# Substitutions in a minibinder against ribosomal protein uL23

A proline on a strand of the target, large ribosomal subunit protein uL23, lay at the heart of the site, with hydrophobic side chains beside it and charged ones farther out. The binder was a helical protein of 84 residues.

Target sequence: MNLNDVIKGPLITEKLDKAREKFRQYSFIVDRKATKHDVARAVETLFKVTVEGVNTNIVRGKIKRVGRSIGKRPNFKKAVVTLKQGDSIELFEGGAA

Starting design: PSLIEFFEIVRDKAREKVREKLRENGSISKKDIRRLAREVAREVREYYRKLEPKNENERERIYWFIQGAYKVARRRVAAFVAQQ

The two are predicted to dock like this:
Amino acid sequence: MNLNDVIKGPLITEKLDKAREKFRQYSFIVDRKATKHDVARAVETLFKVTVEGVNTNIVRGKIKRVGRSIGKRPNFKKAVVTLKQGDSIELFEGGAA
Amino acid sequence: PSLIEFFEIVRDKAREKVREKLRENGSISKKDIRRLAREVAREVREYYRKLEPKNENERERIYWFIQGAYKVARRRVAAFVAQQ
Repeated sequence: MNLNDVIKGPLITEKLDKAREKFRQYSFIVDRKATKHDVARAVETLFKVTVEGVNTNIVRGKIKRVGRSIGKRPNFKKAVVTLKQGDSIELFEGGAA
Repeated sequence: PSLIEFFEIVRDKAREKVREKLRENGSISKKDIRRLAREVAREVREYYRKLEPKNENERERIYWFIQGAYKVARRRVAAFVAQQ
């Protein structure tokens, strides 16, 4: 699977910022067909890091305000990626601080 | 459009907005951080809304980049302010 097709976007919340800081866990929105192996390879290749583990689950979409409109977010697959100690992804810098 | 490119676009716009605000006012408040992040997010969303996706995968990426633009912008603006 193409690396850009595996990872669809970042998933960022205050709770996930804390998980990142404490446990080296980074969350992504990924393709529904992506396996844990696909995700691990994509993250290692894109960010030049070593992945210790990947957990995935489907998150149900909720009704959400989109700009000045109301719309339903699609269901999405969430991947939580744990990096090897000493590795980090700077794309997420500037979080809760 | 790629995830790396998305982060780079947000970073570059955030840096520019912070530098402009500092030159104008000399300082940046917490309210300024939120305002600048909204401005960055608006520009990033405009950019991605004008793109023609080649396939469903690109359409999905553009959707999620648009949804995440503010939260990424907020963090990048805050980071640049902290570096000043």

All structures were predicted, and all binding outcomes were computed from those models rather than measured. Each trial was made on the best design so far and compared with it.

At the start, binder helix 1 used L3, I4, F6 and F7 to cover a patch formed by the target's G9, P10, F28, F47 and L91. Binder helix 3 ran from the target's D5 and K8, past its P74, to its I12 and D17.

## The margins of the site

Trial 1 introduced V44I and A79L, which were predicted to leave binding essentially untouched. Binder position 44, in helix 2, stayed away from the target. A79 had only grazed the target's G94, and the longer leucine rested against it, but a loop glycine probably offered little surface to bury. Neither substitution was kept.

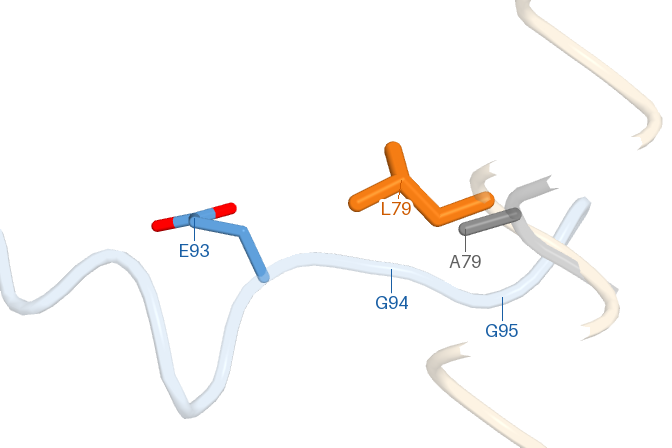
A79L near target E93, G94 and G95, with the old side chain in gray, the new one in orange and target residues in blue. In every panel, a dashed line is a polar contact in that particular model; the text goes by what most predictions agree on, which may be fewer bonds.

In trial 2, E8R was about binding-neutral in the models. Neither side chain made a lasting contact from this helix 1 position, so the reversed charge had no evident partner. The binder retained E8.

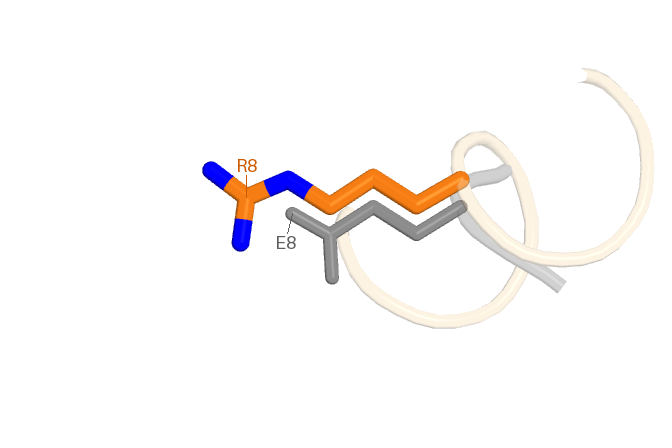
E8R, with no target residue close enough to be drawn.

For trial 3, our calculations indicated that N57F disfavored complex formation. In helix 3, N57 had hydrogen-bonded to the target's D5 and K8. Phenylalanine lay against both but could not form those bonds, and binder R61 also lost its salt bridge to D5. This charged edge appeared to prefer a polar partner, and N57 stayed.

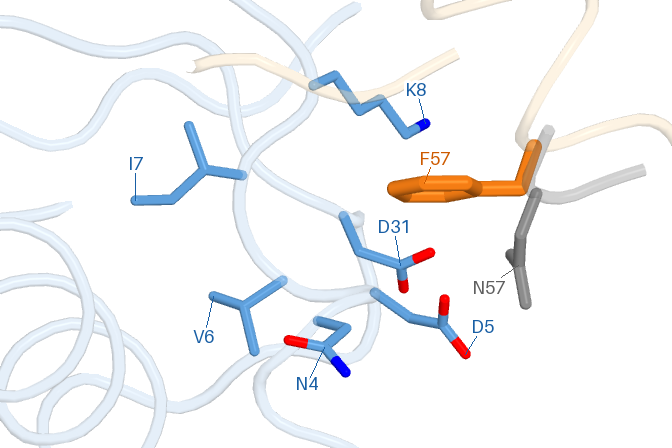
N57F among target residues including N4, D5, K8 and D31.

## The hydrophobic patch and the I12 loop

Trial 4 combined L3F and K71Y, and their predicted effect was to weaken binding. In helix 1, F3 gained the target's I7, P10 and L91 but left F28. In helix 3, Y71 still touched the target's I12 but lacked the lysine's hydrogen bond to its backbone, while binder W64 lost contact with target P74. The loss could not be assigned to either substitution, and both were dropped.

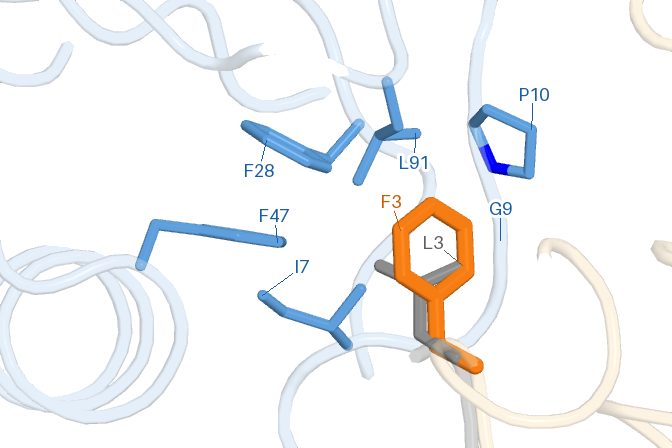
L3F beside target I7, G9, P10, F28, F47 and L91.

In trial 5, the V72Y form was expected to grip the target about as tightly as the best design so far. Tyrosine preserved the valine's contact with target I12 and added a hydrogen bond to the backbone of target L91. Binder K71 lost its bond to I12, however, so gains and losses may have cancelled. V72 was retained.

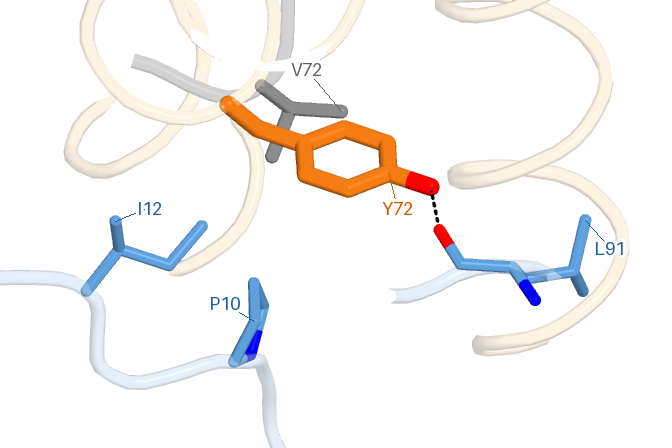
V72Y with target P10, I12 and L91.

Trial 6 made N57G, R75W and R76L, all in helix 3, and the modelled interaction became far weaker. Glycine gave up the hydrogen bonds to the target's D5 and K8. W75 lay against the target's I12, R20 and F92 but forfeited the salt bridge to D17, and L76 could not replace the arginine's bond to the target's L91 backbone. Removing several polar links at once probably explained the large loss, and the set was discarded.

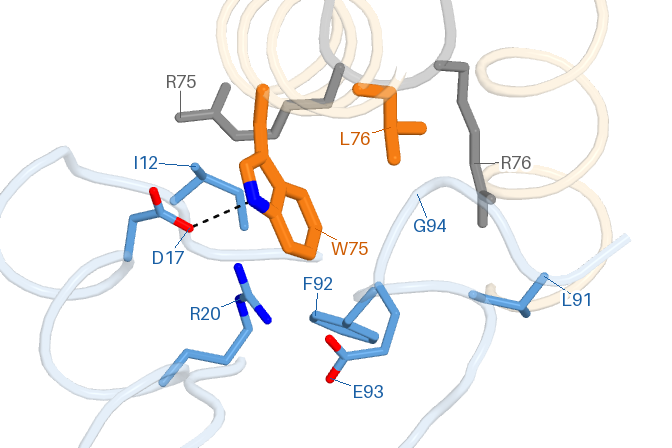
R75W and R76L near target residues including I12, D17, R20, L91 and F92.

## The surface around target K8 and P74

Trial 7 tested W64M, which was predicted to compromise binding severely. From helix 3, the tryptophan had spanned the target's K8, I29, P74 and F76. Methionine reached only K8 and I29, and binder Y63 also came away from P74. A broad, rigid ring apparently covered the proline and phenylalanine in a way that a thin, flexible chain could not. W64 stayed.

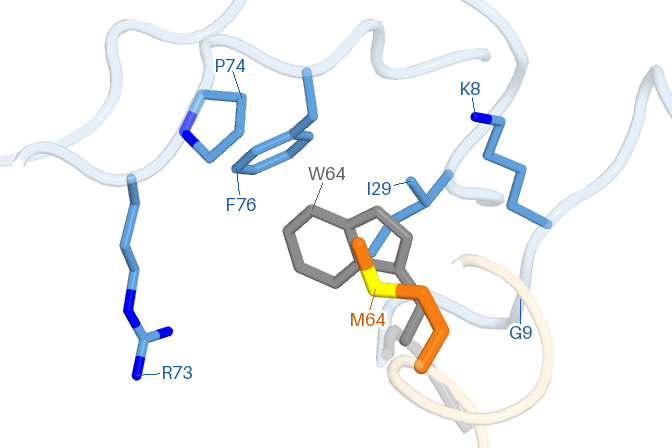
W64M facing target residues including K8, I29, P74 and F76.

In trial 8, I4V together with E60R hindered computed binding. The smaller valine in helix 1 still met the target's F47. R60, in helix 3, escaped the glutamate's unfavorable proximity to target D31, but replaced a salt bridge to target K8 with a pairing of positive side chains. That reversal was a plausible cause, although it was not tested alone. Neither substitution was kept.

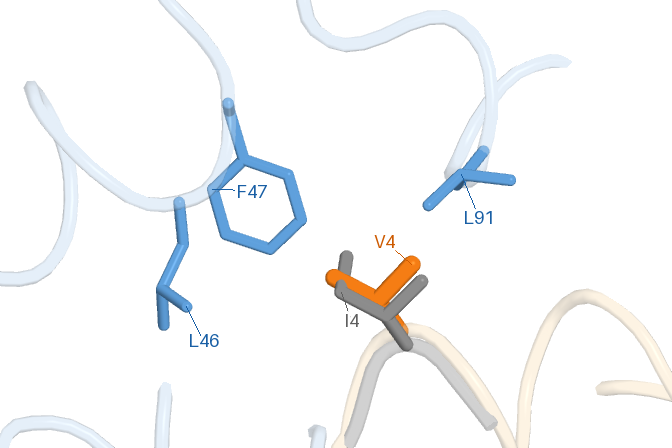
I4V next to target L46, F47 and L91.

## Helix 1 and the length of helix 3

Trial 9 paired F7L with A79Q, which our calculations found roughly neutral toward complex formation. Binder position 7 left the target's P10, kept L91, and took up F47 and F92. Q79 formed hydrogen bonds to the target's backbone at F92, E93 and G94. Such bonds to an exposed loop compete with water, which may have limited their value. The pair was not carried forward.

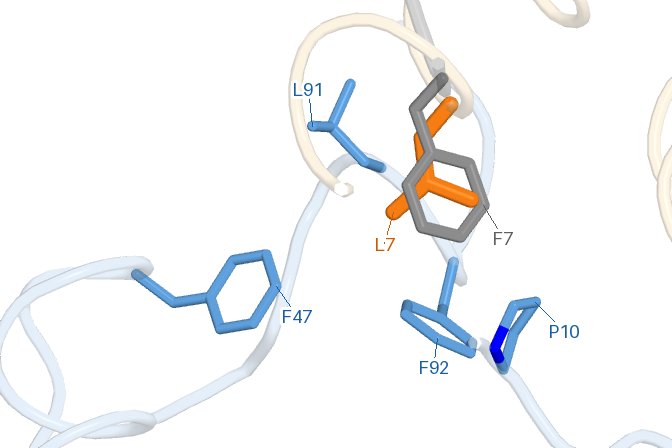
F7L among target P10, F47, L91 and F92.

In trial 10, L3V left predicted binding much as it was. The shorter valine withdrew from the target's G9, F28 and F47 and touched I7 instead. Binder F7 reached F47 and binder V72 reached P10, so other side chains may have compensated. L3 remained.

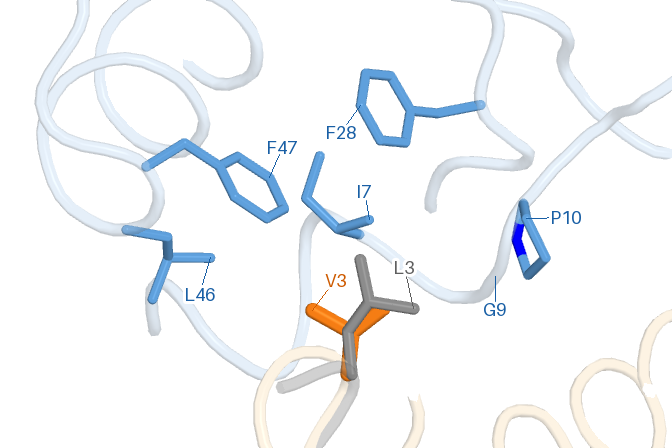
L3V with target I7, G9, P10, F28, L46 and F47.

In trial 11, the form carrying N57D, Y63M and R75A was expected to hold the target far less tightly. The complex could not be modelled reliably, so the new contacts were unknown. On chemical grounds, D57 would put a negative charge beside target D5, M63 would remove a ring from target P74, and A75 could not pair with target D17. Any of these could have contributed, and none was kept.

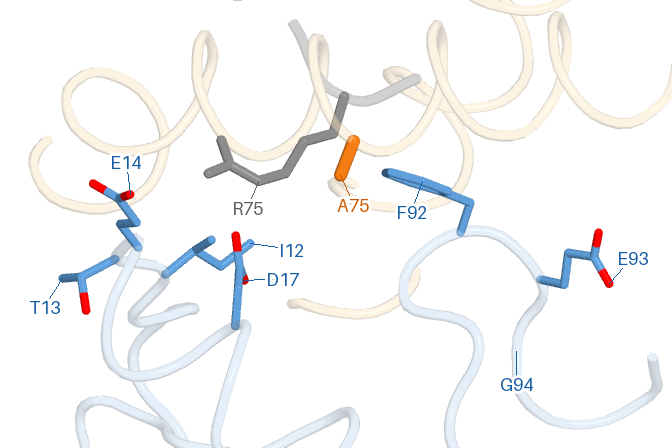
R75A near target residues including I12, E14, D17 and F92.

Trial 12 introduced L3I, Y63E and K71P, which made the modelled interaction neither clearly stronger nor weaker. I3 gained the target's I7 and P10 while ceding F47 to binder F7. E63 lost the tyrosine's contact with target P74, and P71 touched target I12 without a hydrogen bond. The original interactions at 63 and 71 therefore seemed dispensable in this combination, even though proline usually strains a helix. The best design so far was unchanged.

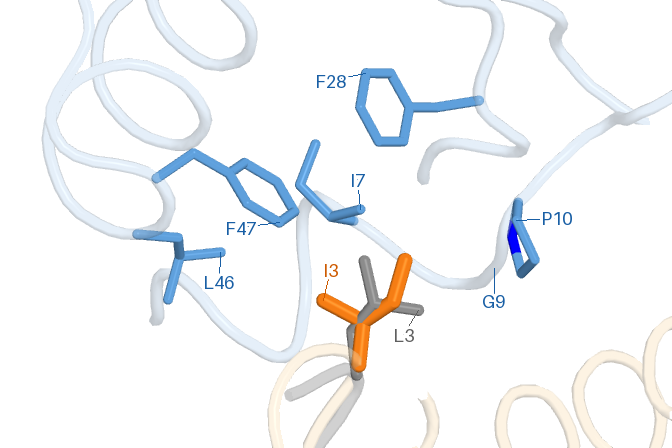
L3I beside target I7, G9, P10, F28, L46 and F47.

Trial 13 made F65P, R75Y and R76K, which together were predicted to impair binding. P65 rested against target K8, which the phenylalanine had only brushed. Y75 exchanged the salt bridge with target D17 for a hydrogen bond, whereas K76 preserved the bond to the target's L91 backbone. Binder R61 and K71 lost their bonds to the target's backbone. Distortion of helix 3 by proline or the missing charge pair could have been responsible, and the set was dropped.

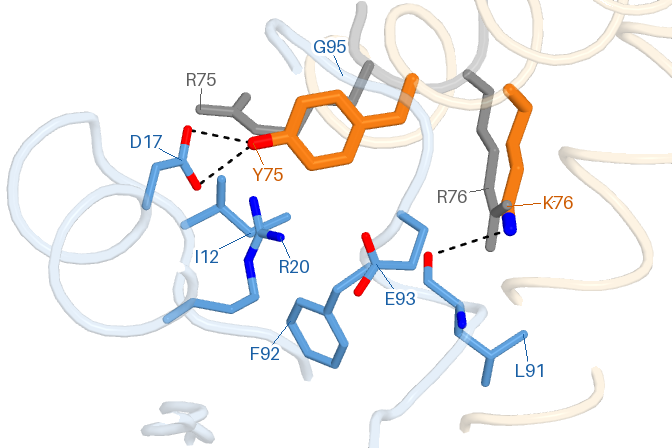
R75Y and R76K near target residues including I12, D17, R20 and L91.

## Around target P10

In trial 14, P1Q with V72L helped binding in the calculations. Q1, at the binder's N terminus, came into light contact with the target's L46, where proline had made no lasting contact. L72 met target I12, as valine and tyrosine had. Leucine favors a helix more than valine does and may have fitted better, but the contacts did not explain the gain or separate the substitutions. Both entered the new best design so far.

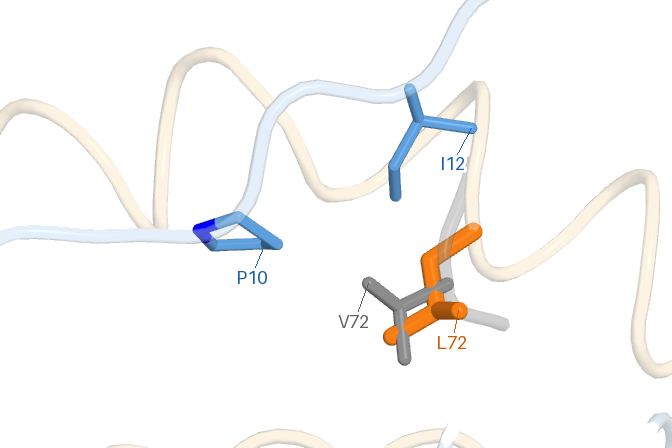
V72L beside target P10 and I12.

For trial 15, our calculations indicated that F7L with R76W was approximately neutral toward complex formation. L7 gave up the target's P10 and F92, kept L91 and gained F47. W76 lay against the target's L91 and G94, perhaps offsetting the lost backbone hydrogen bond with buried surface. Neither substitution was adopted.

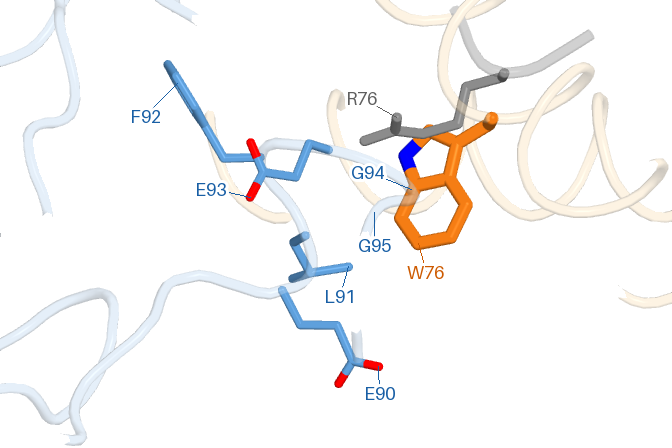
R76W against target residues including L91, F92 and G94.

Trial 16 tested L3F alone, and its predicted effect was to strengthen binding. Leucine had been touching the target's G9, P10 and F28. Phenylalanine kept these and added I7, F47, L91 and F92, apparently filling the hydrophobic patch more completely. The gain came despite loss of the salt bridge between binder R61 and target D5. It suggested that K71Y, or the different background, had accounted for the result of trial 4. F3 was carried forward.

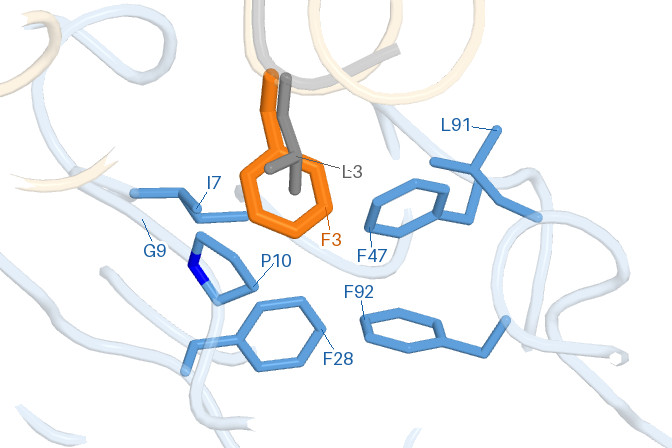
L3F surrounded by target I7, G9, P10, F28, F47, L91 and F92.

In trial 17, the F65Y form was modelled as gripping the target less tightly. F65 had skimmed the target's K8, G9 and P10, while tyrosine settled against G9. Its hydroxyl may have been poorly accommodated there, but the contacts gave no clear reason, since binder R61 and K71 actually regained polar interactions. F65 stayed.

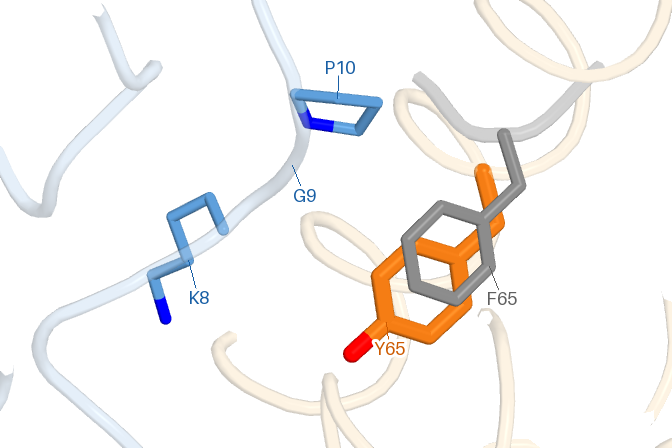
F65Y alongside target K8, G9 and P10.

Trial 18 combined E8R, K13L and G68A, which made the predicted interaction stronger than in the best design so far. Binder positions 8 and 13, in helix 1, remained out of contact. G68 had only grazed target I12, whereas the alanine's methyl group rested on target P10, which binder F6 no longer touched. Binder R75 also lay closer against target D17. Alanine may have filled a small gap and steadied helix 3. E8R had been neutral earlier, but a contribution from it or K13L could not be excluded. All three were kept.

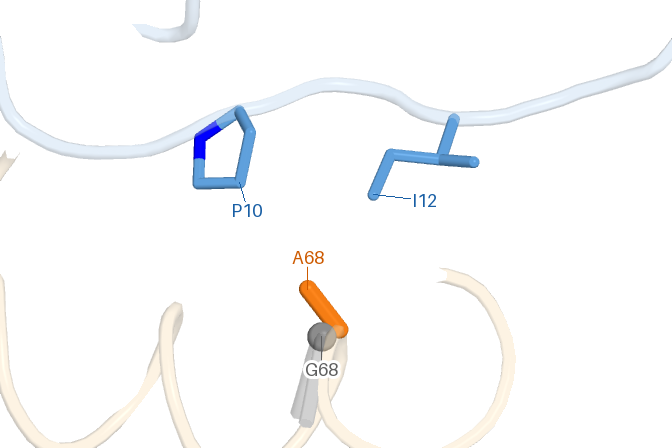
G68A beside target P10 and I12.

## The final interface

The best design overall carried P1Q, L3F, E8R, K13L, G68A and V72L. It was predicted to bind far better than the starting design, and its interface was modelled with confidence.

Final design: QSFIEFFRIVRDLAREKVREKLRENGSISKKDIRRLAREVAREVREYYRKLEPKNENERERIYWFIQAAYKLARRRVAAFVAQQ

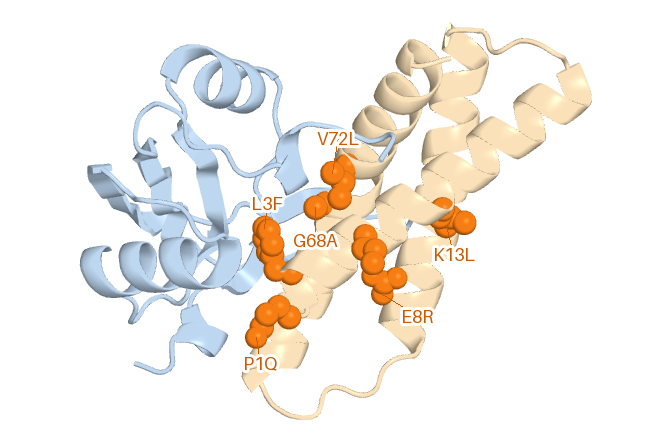
The final complex, with the target in pale blue, the binder in pale orange and side chains that differ from the start as orange spheres.

The predictions favored large aromatic side chains at two binder positions: F3, in the patch around the target's P10, F28, F47 and L91, and W64, across its I29, P74 and F76. Single substitutions supported both. Hydrophobic residues at binder positions 4 and 7 completed the patch, and phenylalanine was preferred to tyrosine at 65. Binder A68 against target P10 and L72 against target I12 belonged to improved designs, although neither was tested alone.

At the charged edges, the models favored polar partners: binder N57 for the target's D5 and K8 and, on evidence from combined substitutions only, binder E60 for K8 and R75 for D17. Binder positions 63, 71, 76 and 79 tolerated change in some combinations, and added hydrogen bonds to the target's C-terminal backbone brought no evident gain. The predictions argued against replacing the ring at 64 with a slender chain, removing hydrogen bonding at 57 and, less certainly, placing a positive charge at 60 or giving up the one at 75.